Student: The target is 3-oxoacyl-[acyl-carrier-protein] reductase from the Terrabacteria group.

Target sequence: MRKQEYGKIVNISSTSSWGNMGQANYSAAKTGVIGLTRTLAKENGAKNITVNAIAPGQIDTDMTRNIPENIKMMGIMLTPAGRMGNPSEVASVVSFLASDDSSFVNGECISVSGGFLMP

Starting minibinder: QSSVFVLNFPPFRSLEDVKGAEEFFEEAERAAERRAEEKGEKIASVEFIVERDGDDLRVRIRFHFEPAQ

Folding the sequences together gives this model.
Amino acid sequence: MRKQEYGKIVNISSTSSWGNMGQANYSAAKTGVIGLTRTLAKENGAKNITVNAIAPGQIDTDMTRNIPENIKMMGIMLTPAGRMGNPSEVASVVSFLASDDSSFVNGECISVSGGFLMP
Amino acid sequence: QSSVFVLNFPPFRSLEDVKGAEEFFEEAERAAERRAEEKGEKIASVEFIVERDGDDLRVRIRFHFEPAQ
């Protein structure tokens, strides 16, 4: 008998915070995560499981604090909000997608980016 | 039926990079706790899963919830 899961799945896209720089790399990673997310959402839709994705922009983490300052400034210049995001700003969207407040959100990707490299 | 939340990360290149994301893991757990409390639940377990896939380290966090009583 196949085991059933109920709940929420959130996929995080690779970002500049994970070493992806430039518009093409960010867009390619986001597109790949969207495809996976949509496929999983279709496969699990009847099981009361939602599958969504988050594409973070440039987020201030220990990973990004080791990036040279000029590289970090380039990312900020490409971000209309004019700053890096905080981990808590990404976590808030994760919390929303993990909650019943998002029960009809399925197969979507939310950019949490301050407008970073919008397609 | 069980209530679960699975958070899947993009691949990491090393354990050092996983450690560098610790702040985000902590914020994600705090967010899960807050949402659980709002629903009258608590986190029953947290599974932090790291698996090697070739040169990549794949990470996911799995939260299990139970009623708070």

Tutor: All structures and binding effects here come from computation, and none is an experimental measurement.

Student: True or false: changing the binder's arginine 62 to asparagine lowers predicted binding.

Tutor: True, by a lot. Arg62, on the binder's third strand, has no lasting contact with the target, yet the mutant cannot be placed reliably. The contacts don't explain this. The starting design remains the template, the best so far, on which edits are made.

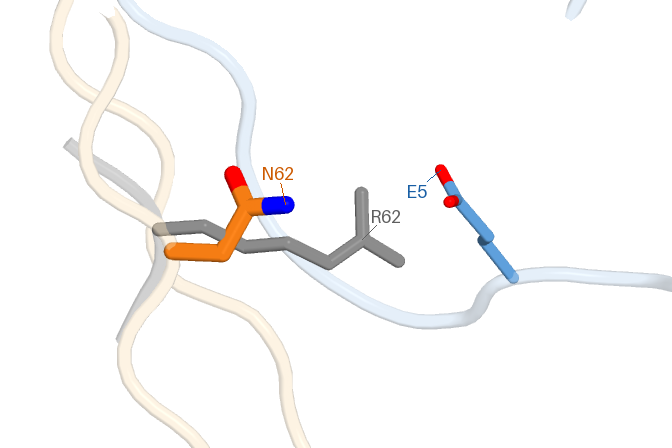
Arginine 62 to asparagine near target Glu5, overlaid on the template's pose, with the old side chain gray, the new one orange and target residues blue. The close-ups each come from a single predicted structure, whose polar contacts are dashed; a bond that most other predictions lack is treated as absent in the text.

Student: What would you anticipate from alanine 28 to isoleucine?

Tutor: A large improvement in predicted binding. Ala28, on the binder's first helix, makes no consistent contact, whereas isoleucine reaches target Ala91 and Val94, probably filling a hydrophobic gap. Binder Arg35 also engages target Ser95 and Phe96, and binder Lys39 pairs with target Asp101, though some contacts elsewhere are lost. This mutant becomes the template.

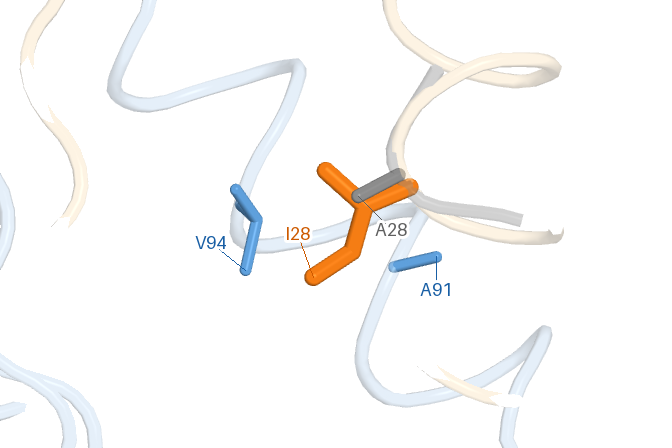
Alanine 28 to isoleucine, with target Ala91 and Val94.

Student: Might valine 6 to isoleucine, together with valine 50 to isoleucine, be expected to weaken binding?

Tutor: No, it should be similar. Position 6, on the binder's first strand, hydrogen-bonds to target Lys8 and Val10 through its backbone, which either residue can do. Position 50, on the second strand, makes no stable target contact either way. Neither edit is kept.

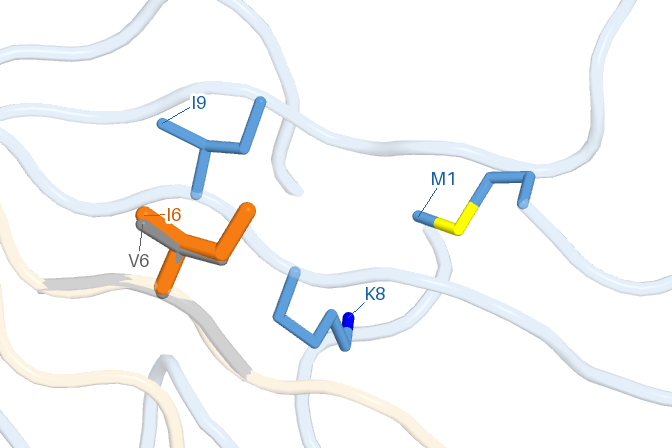
Valine 6 to isoleucine, with target Met1, Lys8 and Ile9.

Student: Would I regret ordering glutamate 27 to aspartate?

Tutor: Probably, since predicted binding gets worse. Both residues lie against target Pro87 and Ser88 from the first helix, and aspartate adds a hydrogen bond to the Ser88 backbone. Further along the helix, however, binder Arg35 loses target Ser95 and Phe96, which may outweigh the gains. The template keeps glutamate.

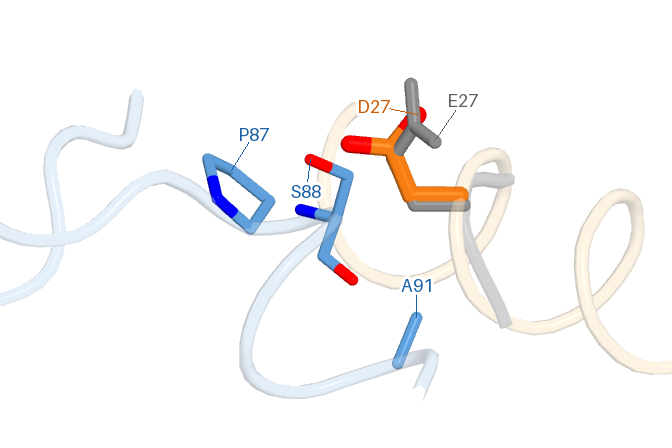
Glutamate 27 to aspartate, with target Pro87, Ser88 and Ala91.

Student: Explain briefly how leucine 7 to tryptophan plus proline 10 to tyrosine changes binding.

Tutor: The pair severely erodes predicted binding. Binder Leu7, on the first strand, nestles against target Val10, Ile12 and Val94, while Pro10, in the following loop, meets target Ile12 and Ser14. With both aromatics, no trustworthy arrangement emerges. They may be too bulky, but neither can be blamed individually, and both are dropped.

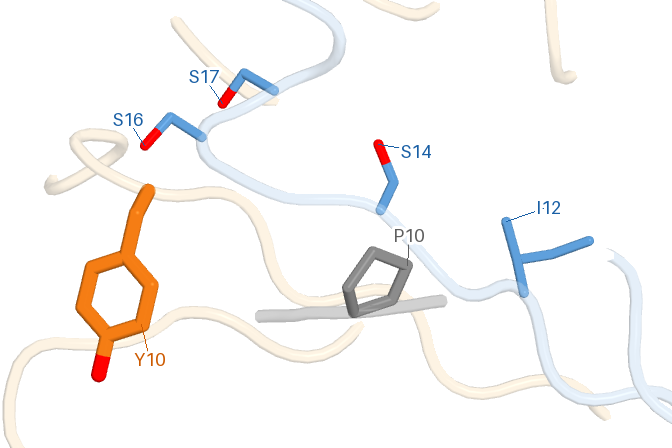
Proline 10 to tyrosine, overlaid on the template's pose, with target Ile12, Ser14, Ser16 and Ser17.

Student: Does the binder bind better with alanine 31 to serine?

Tutor: No, it is predicted to bind about the same. Serine keeps this helix position's contact with target Ala91 and adds a hydrogen bond to target Ser95. That bond may only repay the cost of taking the hydroxyl out of water. Alanine stays.

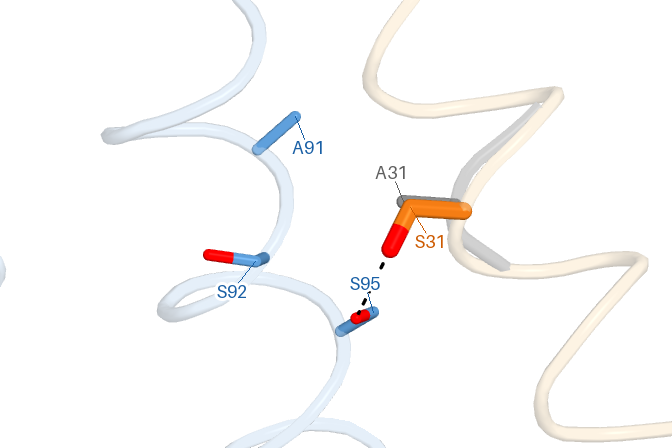
Alanine 31 to serine, with target Ala91, Ser92 and Ser95.

Student: True or false: with serine 2 to asparagine and alanine 32 to valine, the mutant binds less well than the template.

Tutor: False, it is predicted to bind better. At the start of the first strand, Ser2 grazes target Tyr6, and asparagine only brushes Glu5 and Tyr6. On the helix, Ala32 hardly reaches target Ser95, whereas valine sits against it. That closer fit is a plausible cause, but the edits come together, so neither gets sole credit. Both enter the template.

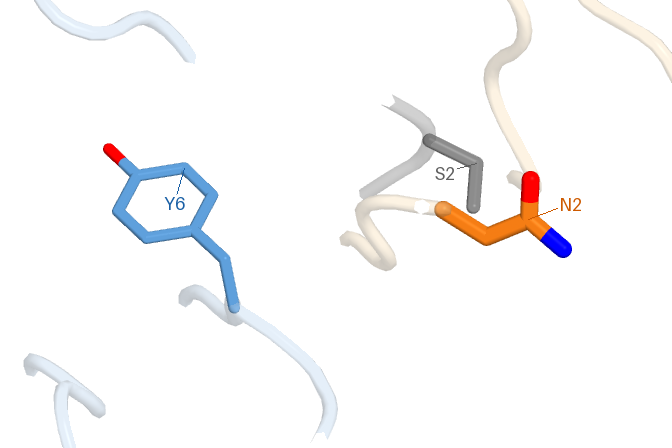
Serine 2 to asparagine, with target Tyr6.

Student: What would you expect from valine 6 to isoleucine alone, on this template?

Tutor: Essentially no change in predicted binding. The backbone hydrogen bonds to target Lys8 and Val10 persist, while valine's contact with target Met1 disappears. The backbone seems to do the work here, and valine stays.

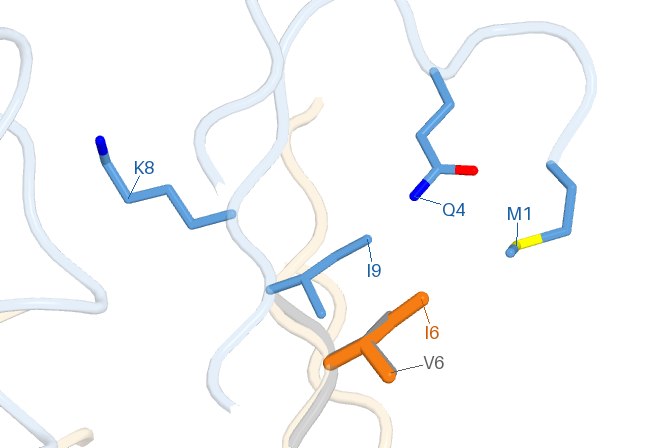
Valine 6 to isoleucine, with target Met1, Gln4, Lys8 and Ile9.

Student: Might glutamate 27 to aspartate be expected to bind more poorly on this template?

Tutor: No, binding should be similar. Aspartate again keeps target Pro87 and Ser88 and bonds to the Ser88 backbone, but this time binder Arg35 holds its contacts. The earlier penalty therefore seems to depend on the surrounding design. Glutamate stays.

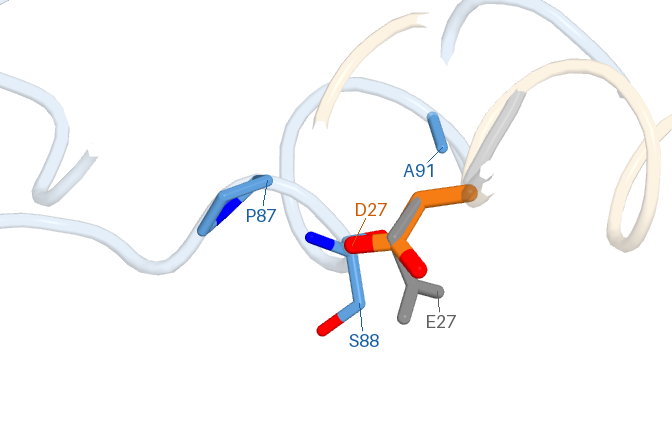
Glutamate 27 to aspartate, with target Pro87, Ser88 and Ala91.

Student: Is valine 32 to leucine an edit I'd regret?

Tutor: Not really, as predicted binding is unchanged. Both side chains rest against target Ser95, and the longer leucine finds no new partner. Valine appears large enough and is retained.

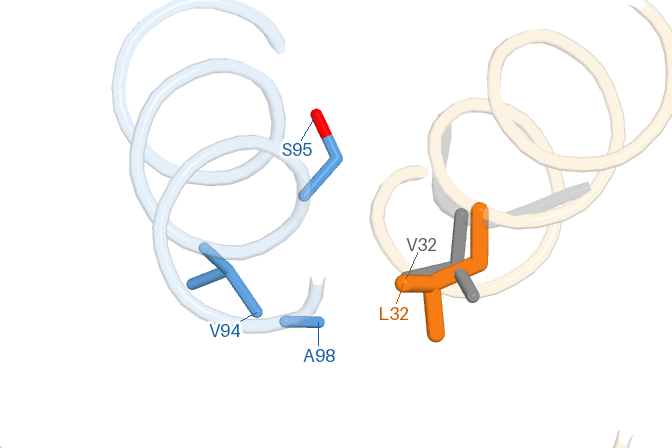
Valine 32 to leucine, with target Val94, Ser95 and Ala98.

Student: What do leucine 7 to histidine and proline 10 to isoleucine do together?

Tutor: They weaken predicted binding, and the binder shifts on the target. Histidine makes backbone hydrogen bonds to target Val10 and Ile12 but loses leucine's hydrophobic contacts with those residues and Val94. Isoleucine gives up proline's contacts with target Ile12 and Trp18, bonding to the Ser13 backbone and touching Ser14, Met21 and Ala29. Binder Phe5 also loses target Lys8 and Val10. The strand probably sits less well, though either edit could be responsible. Neither is kept.

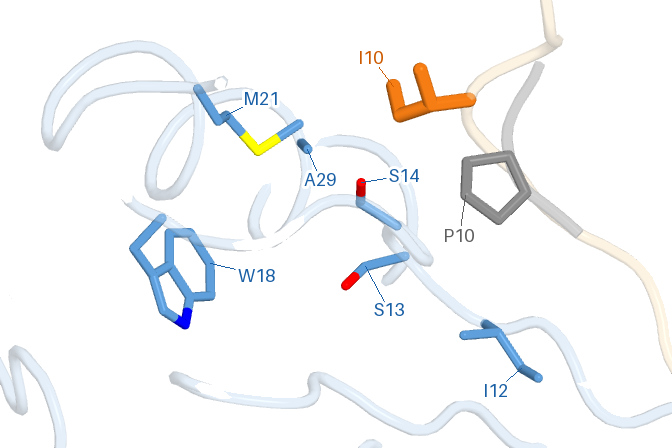
Proline 10 to isoleucine, with target Ile12, Ser13, Ser14, Trp18, Met21 and Ala29.

Student: Does aspartate 17 to isoleucine improve binding?

Tutor: No, the prediction is about the same. Asp17, early in the first helix, only skims target Met63, while isoleucine lies against both Met63 and Trp18. The contacts don't explain why this hydrophobic match brings no gain. The template keeps aspartate.

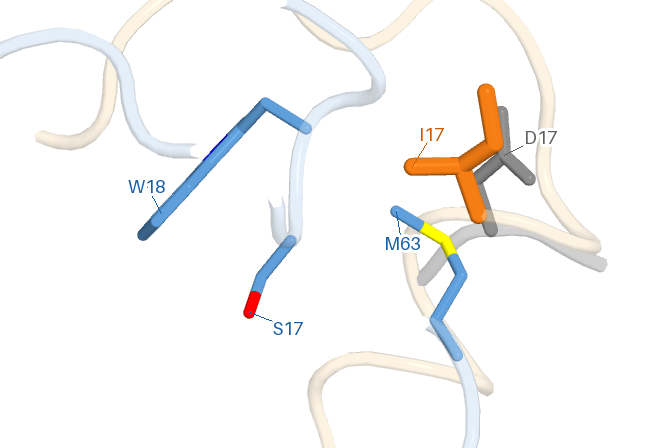
Aspartate 17 to isoleucine, with target Ser17, Trp18 and Met63.

Student: True or false: alanine 21 to valine costs the binder some affinity.

Tutor: False, it is predicted to bind just as well. This helix position trades a glancing contact with target Met63 for a firmer one with Thr61, and binder Gly20 regains a backbone hydrogen bond to Met63. These target loop contacts seem to add little, so alanine stays.

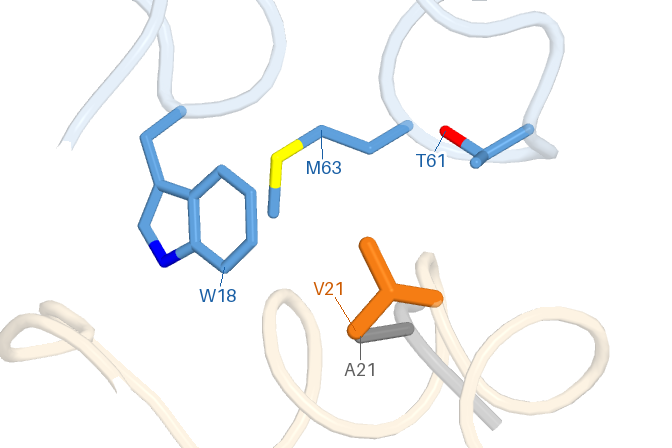
Alanine 21 to valine, with target Trp18, Thr61 and Met63.

Student: If you tried lysine 39 to histidine, what would you anticipate?

Tutor: Essentially the same predicted binding. Lys39, far along the first helix, forms a salt bridge with target Asp101. Histidine hydrogen-bonds to that residue and leans on Asp100, which may be an even trade. The bridge from binder Glu23 to target Arg65 also goes, without evident cost. Lysine stays.

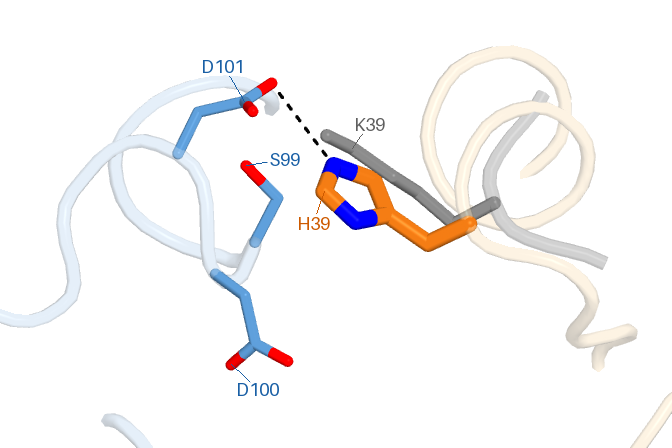
Lysine 39 to histidine, with target Ser99, Asp100 and Asp101.

Student: Might proline 10 to glutamine be expected to bind more poorly?

Tutor: No, it should bind similarly. Proline touches target Ile12, Ser13, Ser14 and Trp18. Glutamine keeps both serines and hydrogen-bonds to the backbones of target Ile12, Ser14 and Ala29, perhaps compensating for the lost hydrophobic contact. The template keeps proline.

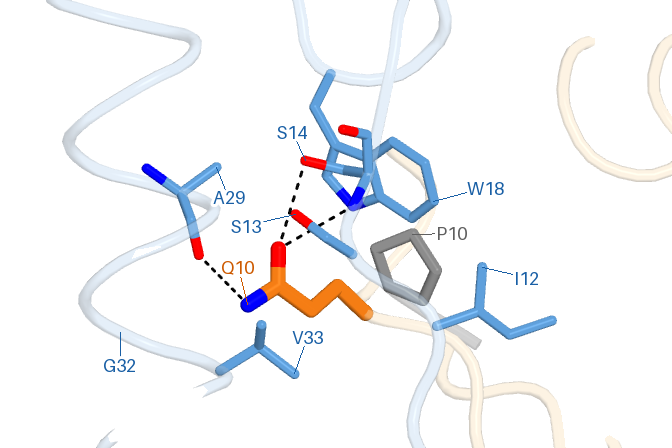
Proline 10 to glutamine, with target Ile12, Ser13, Ser14, Trp18, Ala29, Gly32 and Val33.

Student: Would I regret ordering phenylalanine 5 to leucine with arginine 35 to leucine?

Tutor: Not really, since predicted binding holds steady. On the first strand, Leu5 keeps target Lys8 and Ala98 but loses Val10 and Val94. On the helix, Leu35 gives up target Ser95, Phe96 and the Asp101 salt bridge, touching Ala98 and Ser99 instead. The contacts don't explain why these losses are tolerated, and one edit could mask the other. Neither is carried forward.

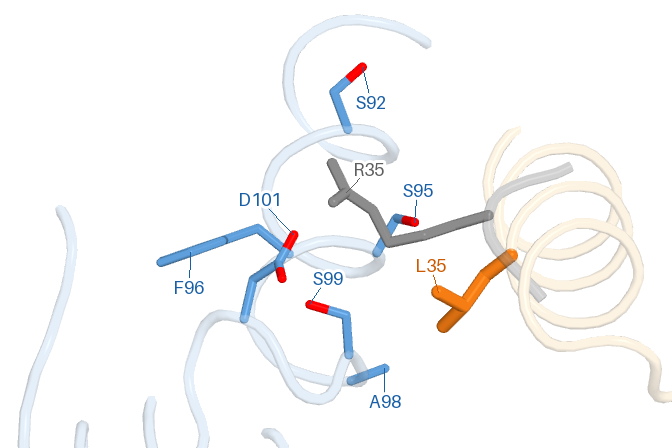
Arginine 35 to leucine, with target Ser92, Ser95, Phe96, Ala98, Ser99 and Asp101.

Student: Explain briefly how proline 10 to isoleucine alone changes binding.

Tutor: It reduces predicted binding. Isoleucine forms backbone hydrogen bonds with target Ile12 and Ser14 but loses proline's snug fit against Ile12, Ser13, Ser14 and Trp18. Unlike glutamine, its branched side chain cannot hydrogen-bond and does not stay against both serines, which may explain the difference. Proline stays.

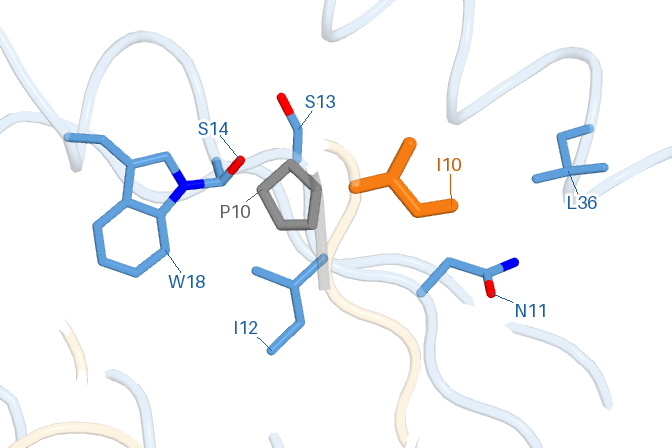
Proline 10 to isoleucine, with target Asn11, Ile12, Ser13, Ser14, Trp18 and Leu36.

Student: Which design comes out best overall?

Tutor: The template carrying serine 2 to asparagine, alanine 28 to isoleucine and alanine 32 to valine. It is predicted to bind far better than the starting design, with a confidently modelled interface.

Final sequence: QNSVFVLNFPPFRSLEDVKGAEEFFEEIERAVERRAEEKGEKIASVEFIVERDGDDLRVRIRFHFEPAQ

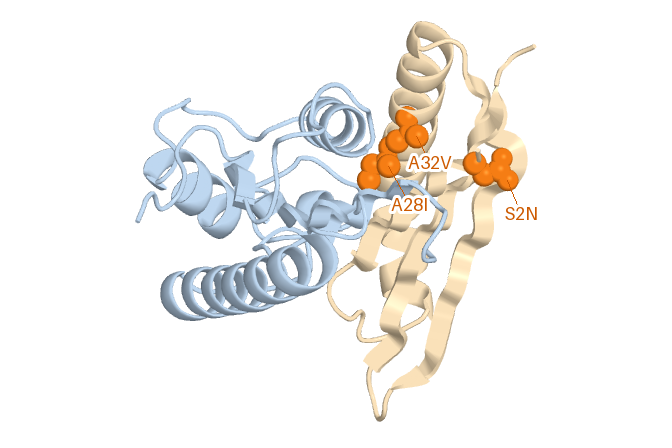
The final complex, with the target pale blue, the binder pale orange and side chains that differ from the start as orange spheres.

Student: What does this target want from a binder?

Tutor: The predictions favor a strand that pairs with the target's strand, with binder Val4, Val6 and Asn8 making backbone hydrogen bonds from target Tyr6 through Ile12. Hydrophobic side chains at binder positions 5, 7 and 9 cover target Val10, Ile12, Trp18, Val94 and Ala98. Position 10 suits proline or glutamine.

On the binder's helix, the clearest gain comes from hydrophobic isoleucine at 28, against target Ala91 and Val94. Valine or leucine fits at 32, a small residue at 31, and glutamate is the safer choice at 27. Arg35 and Lys39 complement target Asp101, though neither salt bridge appears indispensable.

The predictions argue against isoleucine at 10, against replacing Leu7 and Pro10 together with the pairs tried, and against asparagine at 62, even though that position lies outside the interface. Extra hydrophobic bulk at 6, 17 or 21 brings no predicted benefit.